# Side-chain replacements in a minibinder against Listeria Lin0861

A phenylalanine on a loop, beside a largely hydrophobic helical surface, is the most distinctive residue of this site on the Listeria protein Lin0861. The starting binder has 88 residues and meets the site with two helices. All structures and binding effects here are computed, and none has been measured.

Target sequence: MNNYVKVHQPLNVDLRTQKTQTKLYTVLERFYVEDRTFESISIKDLCEQARVSRATFYRHHKEIIQVIEVQILRTMQYFSLEFDQIILTKENIQRLILRTIQKNPLLFQVIFWSRAENIFIDVVSGEILRISLLKEVSFSDSKFMPNCFARMILSLAAEIQQSNKDYTNDQLVELIQEAARFLQK

Starting binder sequence: MSREELEELARLLQRQFKDFYEEAQEFFKSEEEAIERKEEEGGGDEEVEKQKEVLKEYKEAFEAMFELFVKLLSALREKIREEEEEEE

Predicted complex (target, then binder):
């Protein structure tokens, strides 16, 4: 099987497509907050609540999980753009990671709720690998470090979510903010 | 989640960190050795220098993420300990 994430036709699309994606994803976050079961959500209901026609939905997606896949890709591409602009130090990399998590507070919860863990790994590792190939560098196992980075992020988010059953969301946010304050020093 | 379950979670997270570290070090060692062989065969050209640069970037990114994992795990374990003391 090809280990690359398929090239997404993606994020060179116009503003209307970006707004459509935002509408769809925002409704999925709301369904999560409302404690809906992901598998019970119909494309009809999603589209009605997002005020997006089903024809428009099918122009971009084949199934609901792909709305989440595209959201992961958008987040990773914004991260990559910022990564290219920072001075590459340990502290700046850590700040960027934490800021990205803080700006997307429900993303990992939606990933776990929808069972999109493998999609997350594939998208993130694929984007890291694609960037390496654009730099004209390959290693004997070119997917190893991209996969390692994706799994490290997902594993941390999974463990934080697991602890959340014994902590409120405020307590988890406090833990993340404590680490961020440490890194600013 | 019970205290026993939280302690098992922390142990699993710590083990995952160790596994990530060992796997990454094996990768770095293997790729460094491959680069050295290319240089011994007279291939010390632009491709080899690009490989060295990207490998260095991977090492720096890995160390940054690994340290972040350790800091967040430490903060989580401290919070668990504080809650246990309040319950007693």
């Amino acid at each position: 099987m090809n280990n690359y994430v398929k090239v997404h036709q993606p994020l060179n699309v116009d503003l209307r497509t970006q707004k459509t994606q935002t509408k769809l994803y925002t409704v999925l976050e709301r369904f999560y907050v409302e404690d809906r079961t992901f598998e019970s959500i119909s494309i009809k209901d999603l589209c009605e609540q997002a005020r997006v026609s089903r024809a428009t939905f099918y122009r971009h997606h084949k199934e609901i999980i792909q709305v989440i896949e595209v959201q992961i890709l958008r987040t990773m591409q914004y991260f990559s753009l910022e990564f290219d602009q920072i001075i590459l130090t340990k502290e700046n990399i850590q700040r960027l990671i934490l800021r990205t998590i803080q700006k997307n507070p429900l993303l990992f919860q939606v990933i776990f709720w929808s069972r999109a863990e493998n999609i997350f790994i594939d998208v993130v590792s694929g984007e890291i690998l694609r960037i390496s190939l654009l730099k004209e560098v390959s290693f004997s196992d070119s997917k190893f470090m991209p996969n390692c980075f994706a799994r490290m992020i997902l594993s941390l988010a999974a463990e934080i979510q697991q602890s959340n059953k014994d902590y409120t969301n405020d307590q988890l946010v406090e833990l993340i903010q404590e680490a961020a304050r440490f890194l600013q020093k | 989640m019970s205290r026993e379950e939280l302690e098992e979670l922390a142990r699993l997270l710590q083990r995952q960190f160790k596994d990530f570290y060992e796997e990454a070090q094996e990768f770095f060692k293997s790729e460094e050795e491959a680069i050295e062989r290319k240089e011994e065969e007279g291939g010390g050209d632009e491709e080899v220098e690009k490989q060295k640069e990207v490998l260095k970037e991977y090492k720096e990114a890995f160390e940054a993420m690994f340290e972040l994992f350790v800091k967040l795990l430490s903060a989580l374990r401290e919070k668990i300990r504080e809650e246990e003391e309040e319950e007693e």

Each trial modifies the running best, initially the starting binder, and is compared with it. Replaced residues always belong to the binder, and their contact partners to the target.

## Trial 1: F28A/E57F

Binder Phe28 in helix 1 rests on target Met145, and Glu57 in helix 2 forms a salt bridge with Lys135. The pair is predicted to be deleterious and is discarded. Ala28 has no steady partner and Phe57 turns to Phe83, so lost packing, lost charge pairing or both may be responsible.

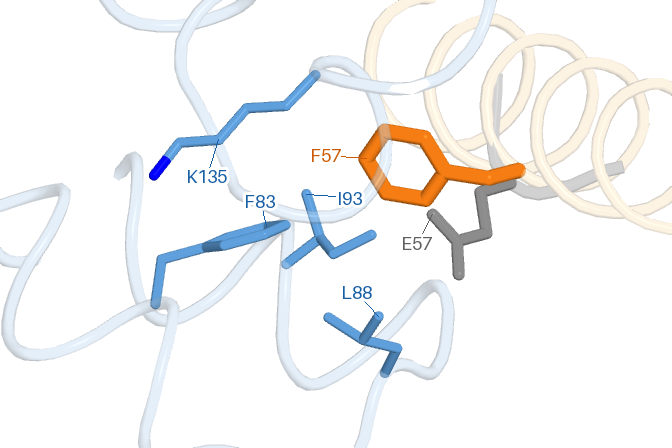
E57F near target Phe83 and Lys135, with the old side chain gray, the new one orange and target residues blue. Throughout, dashed lines are the polar contacts of just the one model drawn; the text goes by what most predictions agree on, which may be fewer bonds.

## Trial 2: E60Q/E83V

In helix 2, binder Glu60 grazes target Leu88 and Glu83 hydrogen-bonds to Gln171. The predicted effect is neutral, and the running best stands. Gln60 remains marginal and Val83 loses the bond, suggesting that neither position contributes much.

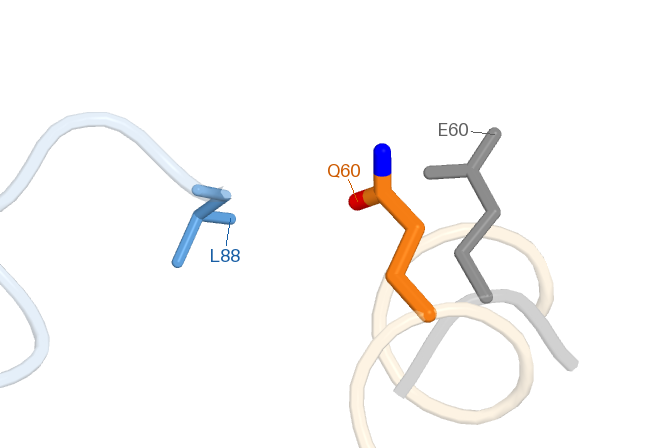
E60Q beside target Leu88.

## Trial 3: F27W/K71A

Binder Phe27 in helix 1 lies against target Phe139, Phe144 and Met145, and Lys71 in helix 2 against Phe182 and Leu183. The variant outperforms in silico and becomes the running best. Trp27 keeps those partners and, with its indole NH, can also hydrogen-bond to the Asp141 backbone. The small Ala71 fits against Ala179 and Ala180. Either replacement could supply the gain.

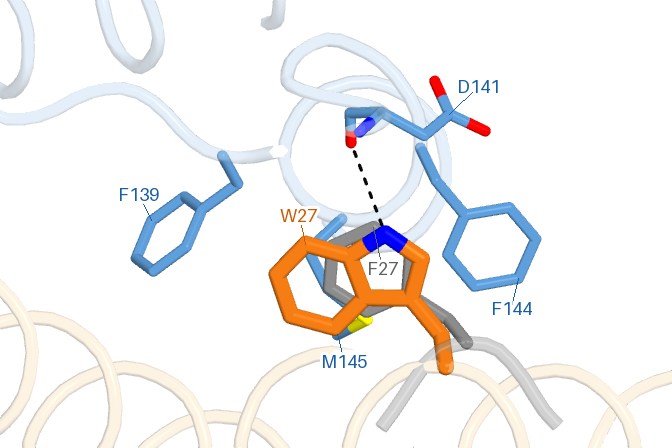
F27W among target Phe139, Asp141, Phe144 and Met145.

## Trial 4: M65L

Binder Met65 in helix 2 occupies a hydrophobic patch of target Ile97, Phe149, Met152 and Ile153. The replacement is predicted to be beneficial and is kept. Leucine has the same partners, so these do not explain the gain; its branched, less flexible side chain may fit better.

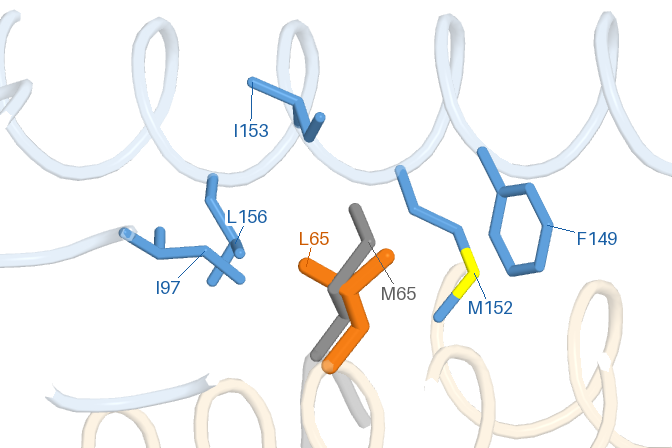
M65L against target Ile97, Phe149, Met152 and Ile153.

## Trial 5: F20M/L65D

Binder Phe20 in helix 1 contacts target Arg151, Met152 and Ser155, while Leu65 fills the hydrophobic patch. The predicted effect is negative, and both replacements are dropped. Met20 touches Cys148 and Met152, and Asp65 retains only Met152. Burying a carboxylate is probably costly, although Met20 may contribute.

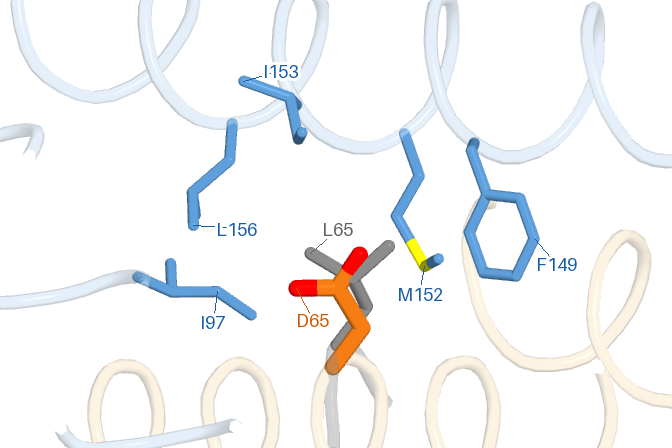
L65D amid target Ile97, Phe149, Met152 and Ile153.

## Trial 6: Q51G/L68W

In helix 2, binder Gln51 hydrogen-bonds to the target Ser138 backbone, and Leu68 nestles among Gln94, Ile97, Leu98 and Ile176. The variant is inferior by the score and is set aside. Gly51 loses the bond, while Trp68 additionally reaches Leu156 and Ile160. Glycine may destabilize the helix, or tryptophan may crowd the interface.

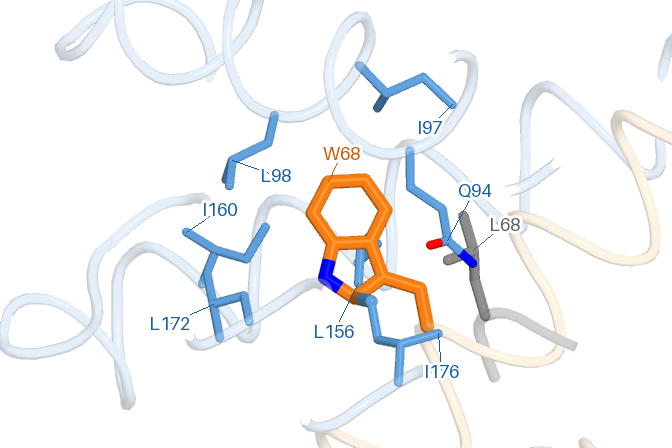
L68W with target Gln94, Ile97, Leu156, Ile160 and Ile176.

## Trial 7: K50H/A75D

Binder Lys50 pairs with target Glu136, and Ala75, further along helix 2, skims Leu175 and Ala179. The combination is predicted to be harmful and is rejected. His50 loses the salt bridge, while Asp75 hydrogen-bonds to Tyr167 but brings a charge against Leu175. Either change could be the cause.

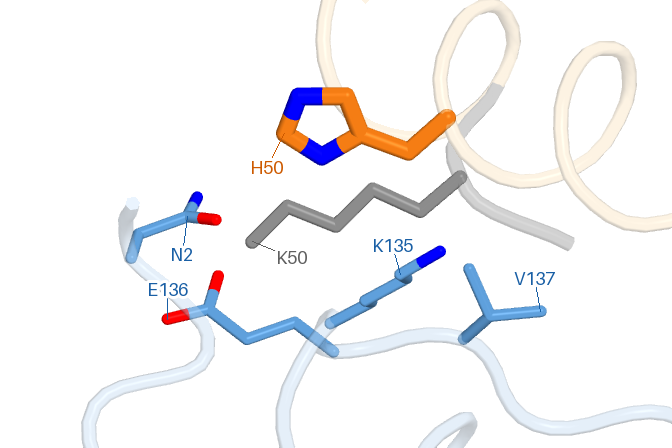
K50H near target Lys135, Glu136 and Val137.

## Trial 8: A61I/V70I

In helix 2, binder Ala61 touches target Phe149 and Val70 touches Leu183. The pair is predicted to be neutral and is not retained. Ile61 adds Phe83, whereas Ile70 has no lasting contact, so small effects may cancel.

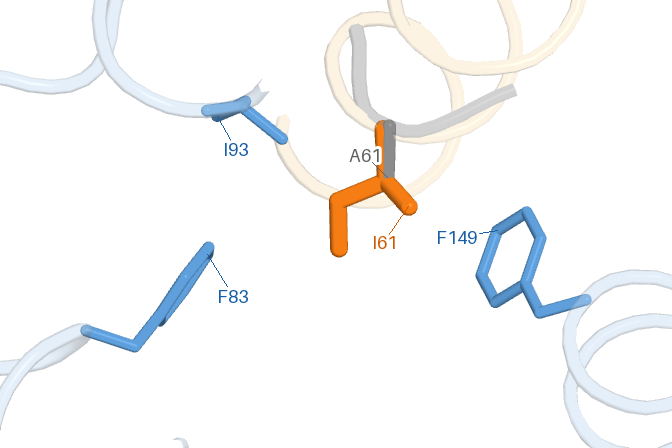
A61I beside target Phe83, Ile93 and Phe149.

## Trial 9: L9K/Q51N

Binder Leu9 in helix 1 lies against target Glu159 and Ser163, and Gln51 bonds to the Ser138 backbone. The predicted effect is positive, and both replacements carry forward. Lys9 forms a salt bridge with Glu159 and a hydrogen bond with Gln162, plausibly suiting this polar surface better than leucine. Asn51 bonds to both backbone and side chain of Ser138, which binder Lys38 and Glu47 now also engage. The contributions cannot be separated.

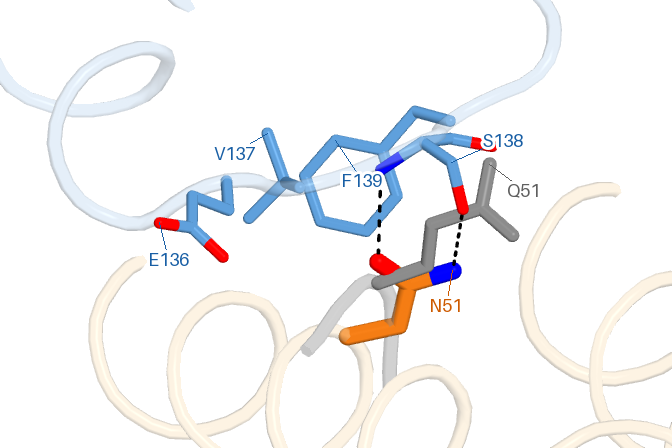
Q51N alongside target Val137, Ser138 and Phe139.

## Trial 10: E47L/E63R

In helix 2, binder Glu47 hydrogen-bonds to target Ser138 and Glu63 pairs with Lys90. The change is predicted to be harmless but offers no gain and is left out. Both interactions disappear and Arg63 sits near the like-charged Lys90, so neither appears essential.

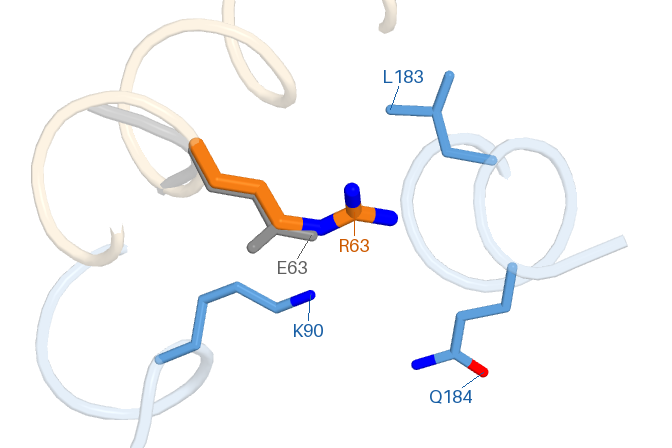
E63R near target Lys90, Leu183 and Gln184.

## Trial 11: E63Y/L65W

Binder Glu63 pairs with target Lys90, and Leu65 contacts Phe149, Met152, Ile153 and Leu156. The variant underperforms severely in silico and is discarded. Tyr63 has no steady partner, and Trp65 gains Ile97 but loses Met152 and Leu156. Because losing the salt bridge is tolerated in trial 10, excess bulk at position 65 is the likelier cause.

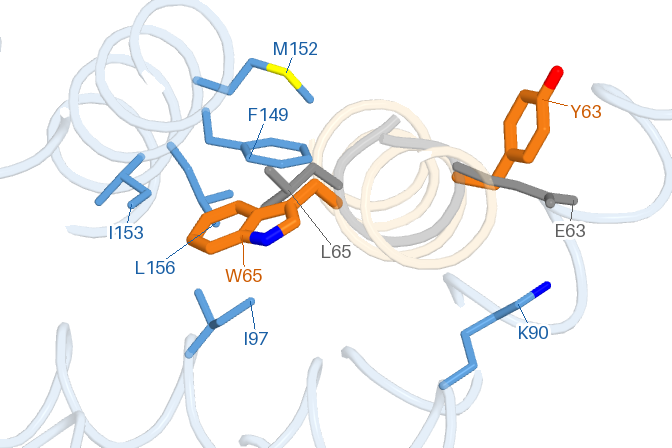
E63Y/L65W with target Lys90, Phe149, Met152 and Leu156.

## Trial 12: N51F/Y58F

Binder Asn51 bonds to target Ser138, and Tyr58 in helix 2 sits among Phe139, Met145, Pro146 and Phe149. The pair is predicted to be deleterious, leaving the running best unchanged. Phe51 rests on Val137 and Phe139 as the Ser138 bonds vanish, and Phe58 exchanges Pro146 for Ile128. A bulky ring beside the loop or the missing tyrosine hydroxyl could be responsible.

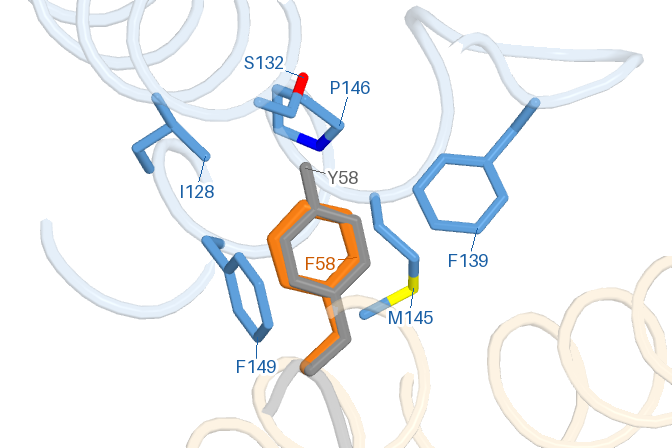
Y58F among target Ile128, Phe139, Met145, Pro146 and Phe149.

## Trial 13: K79R

Binder Lys79, late in helix 2, forms a salt bridge with target Asp166. The predicted effect is neutral, and lysine stays. Arg79 merely brushes Tyr167, implying that this peripheral bridge is dispensable.

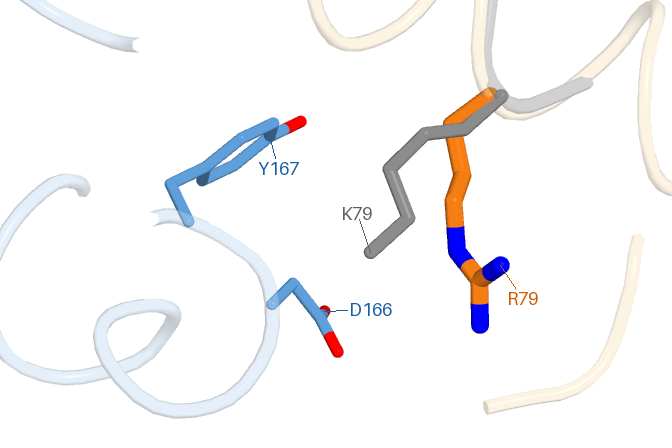
K79R near target Asp166 and Tyr167.

## Trial 14: Q16N/E63P

Binder Gln16 in helix 1 hydrogen-bonds to target Ser155, and Glu63 pairs with Lys90. The variant is far inferior by the score and is rejected. The shorter Asn16 loses its partner, and Pro63 hardly meets the target. Proline lacks a backbone NH and probably disrupts helix 2, though the lost Ser155 bond may also matter.

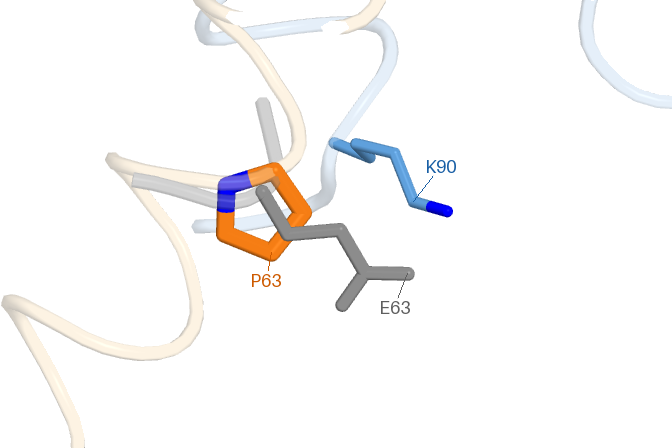
E63P beside target Lys90.

## Trial 15: N51L/K79F

Binder Asn51 bonds to target Ser138, and Lys79 pairs with Asp166. The combination is predicted to be neutral and is not adopted. Leu51 lies on Val137 and Phe139, and Phe79 grazes Tyr167. The Ser138 bonds thus seem replaceable by modest hydrophobic packing, and their loss alone is unlikely to explain trial 12.

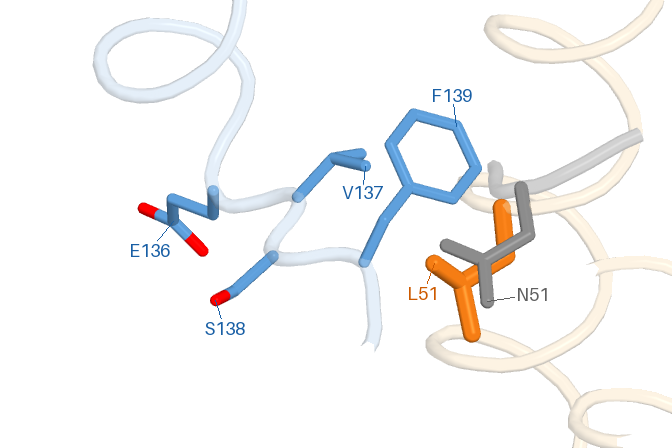
N51L alongside target Val137, Ser138 and Phe139.

## Trial 16: E23R/L68I

Binder Glu23 in helix 1 touches target Phe144 and pairs with Arg151, while Leu68 contacts Gln94, Ile97, Leu98, Leu156 and Ile176. The pair is predicted to be helpful and enters the running best. Arg23 keeps only Phe144, and Ile68 gives up Ile97 and Leu98, so local contacts do not explain the gain. The helices may settle differently, since binder Phe17 now meets target Met152, Ser155 and Leu156 while binder Phe69 leaves the first two.

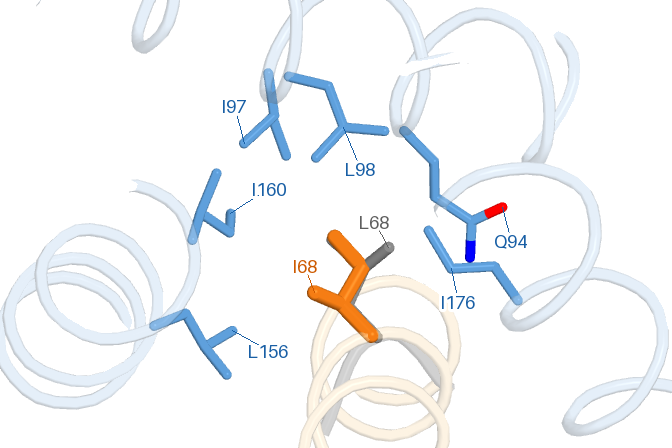
L68I among target Gln94, Ile97, Leu98, Leu156 and Ile176.

## Trial 17: F66Y

Binder Phe66 in helix 2 makes glancing contact with target Met152 and Leu183. The variant is equivalent by the score, and phenylalanine remains. Tyr66 settles against Leu183, apparently too peripheral a contact to matter.

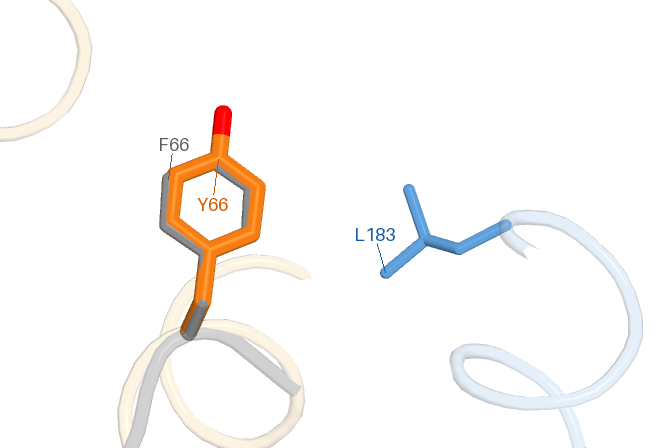
F66Y beside target Leu183.

## Trial 18: R23W/W27R

Binder Arg23 touches target Phe144, while Trp27 contacts Phe139, Phe144, Met145 and the Asp141 backbone. The predicted effect is strongly negative, and the swap is discarded. Trp23 keeps Phe144, but Arg27 loses Phe139 and the backbone bond, and binder Glu31 also loses its bond to target Asp141. Tryptophan's value probably depends on its placement against the loop.

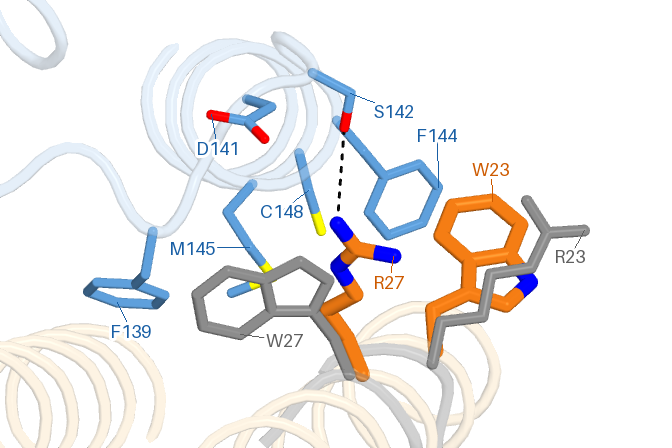
R23W/W27R with target Phe139, Asp141, Phe144 and Met145.

## The final design and what the target favors

The overall best, from trial 16, carries L9K/E23R/F27W/Q51N/M65L/L68I/K71A. It is far superior to the start by the score, and its interface is predicted with confidence.

Final binder sequence: MSREELEEKARLLQRQFKDFYERAQEWFKSEEEAIERKEEEGGGDEEVEKNKEVLKEYKEAFEALFEIFVALLSALREKIREEEEEEE

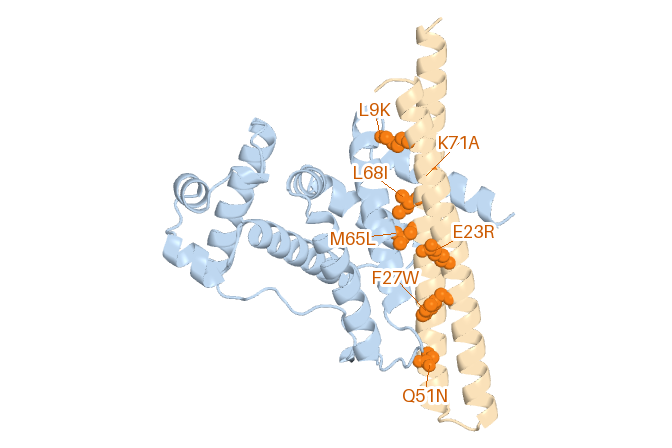
The final complex, with the target pale blue, the binder pale orange and side chains that differ from the start as orange spheres.

The predictions favor a closely fitted hydrophobic core. Binder Leu65, the only replacement with an isolated benefit, covers target Phe149, Met152, Ile153 and Leu156. Binder Phe17, Phe20, Phe62 and the medium-sized aliphatic Ile68 extend this core. Around target Phe139 and Met145, the favored design places aromatics at binder positions 27, 28 and 58, with Trp27 also donating a hydrogen bond to the loop backbone.

At the rim, the favored design pairs binder Lys9, Lys50 and Glu57 with target Glu159, Glu136 and Lys135, respectively, and binder Gln16 with target Ser155. Binder position 51 accepts asparagine or leucine, and positions 47, 60, 79 and 83 appear permissive.

The predictions disfavor variants with a charge at binder position 65, tryptophan at 65 or 68, arginine at 27, or glycine or proline within helix 2, although each is tested only alongside another replacement. Fit appears to matter more than additional contacts.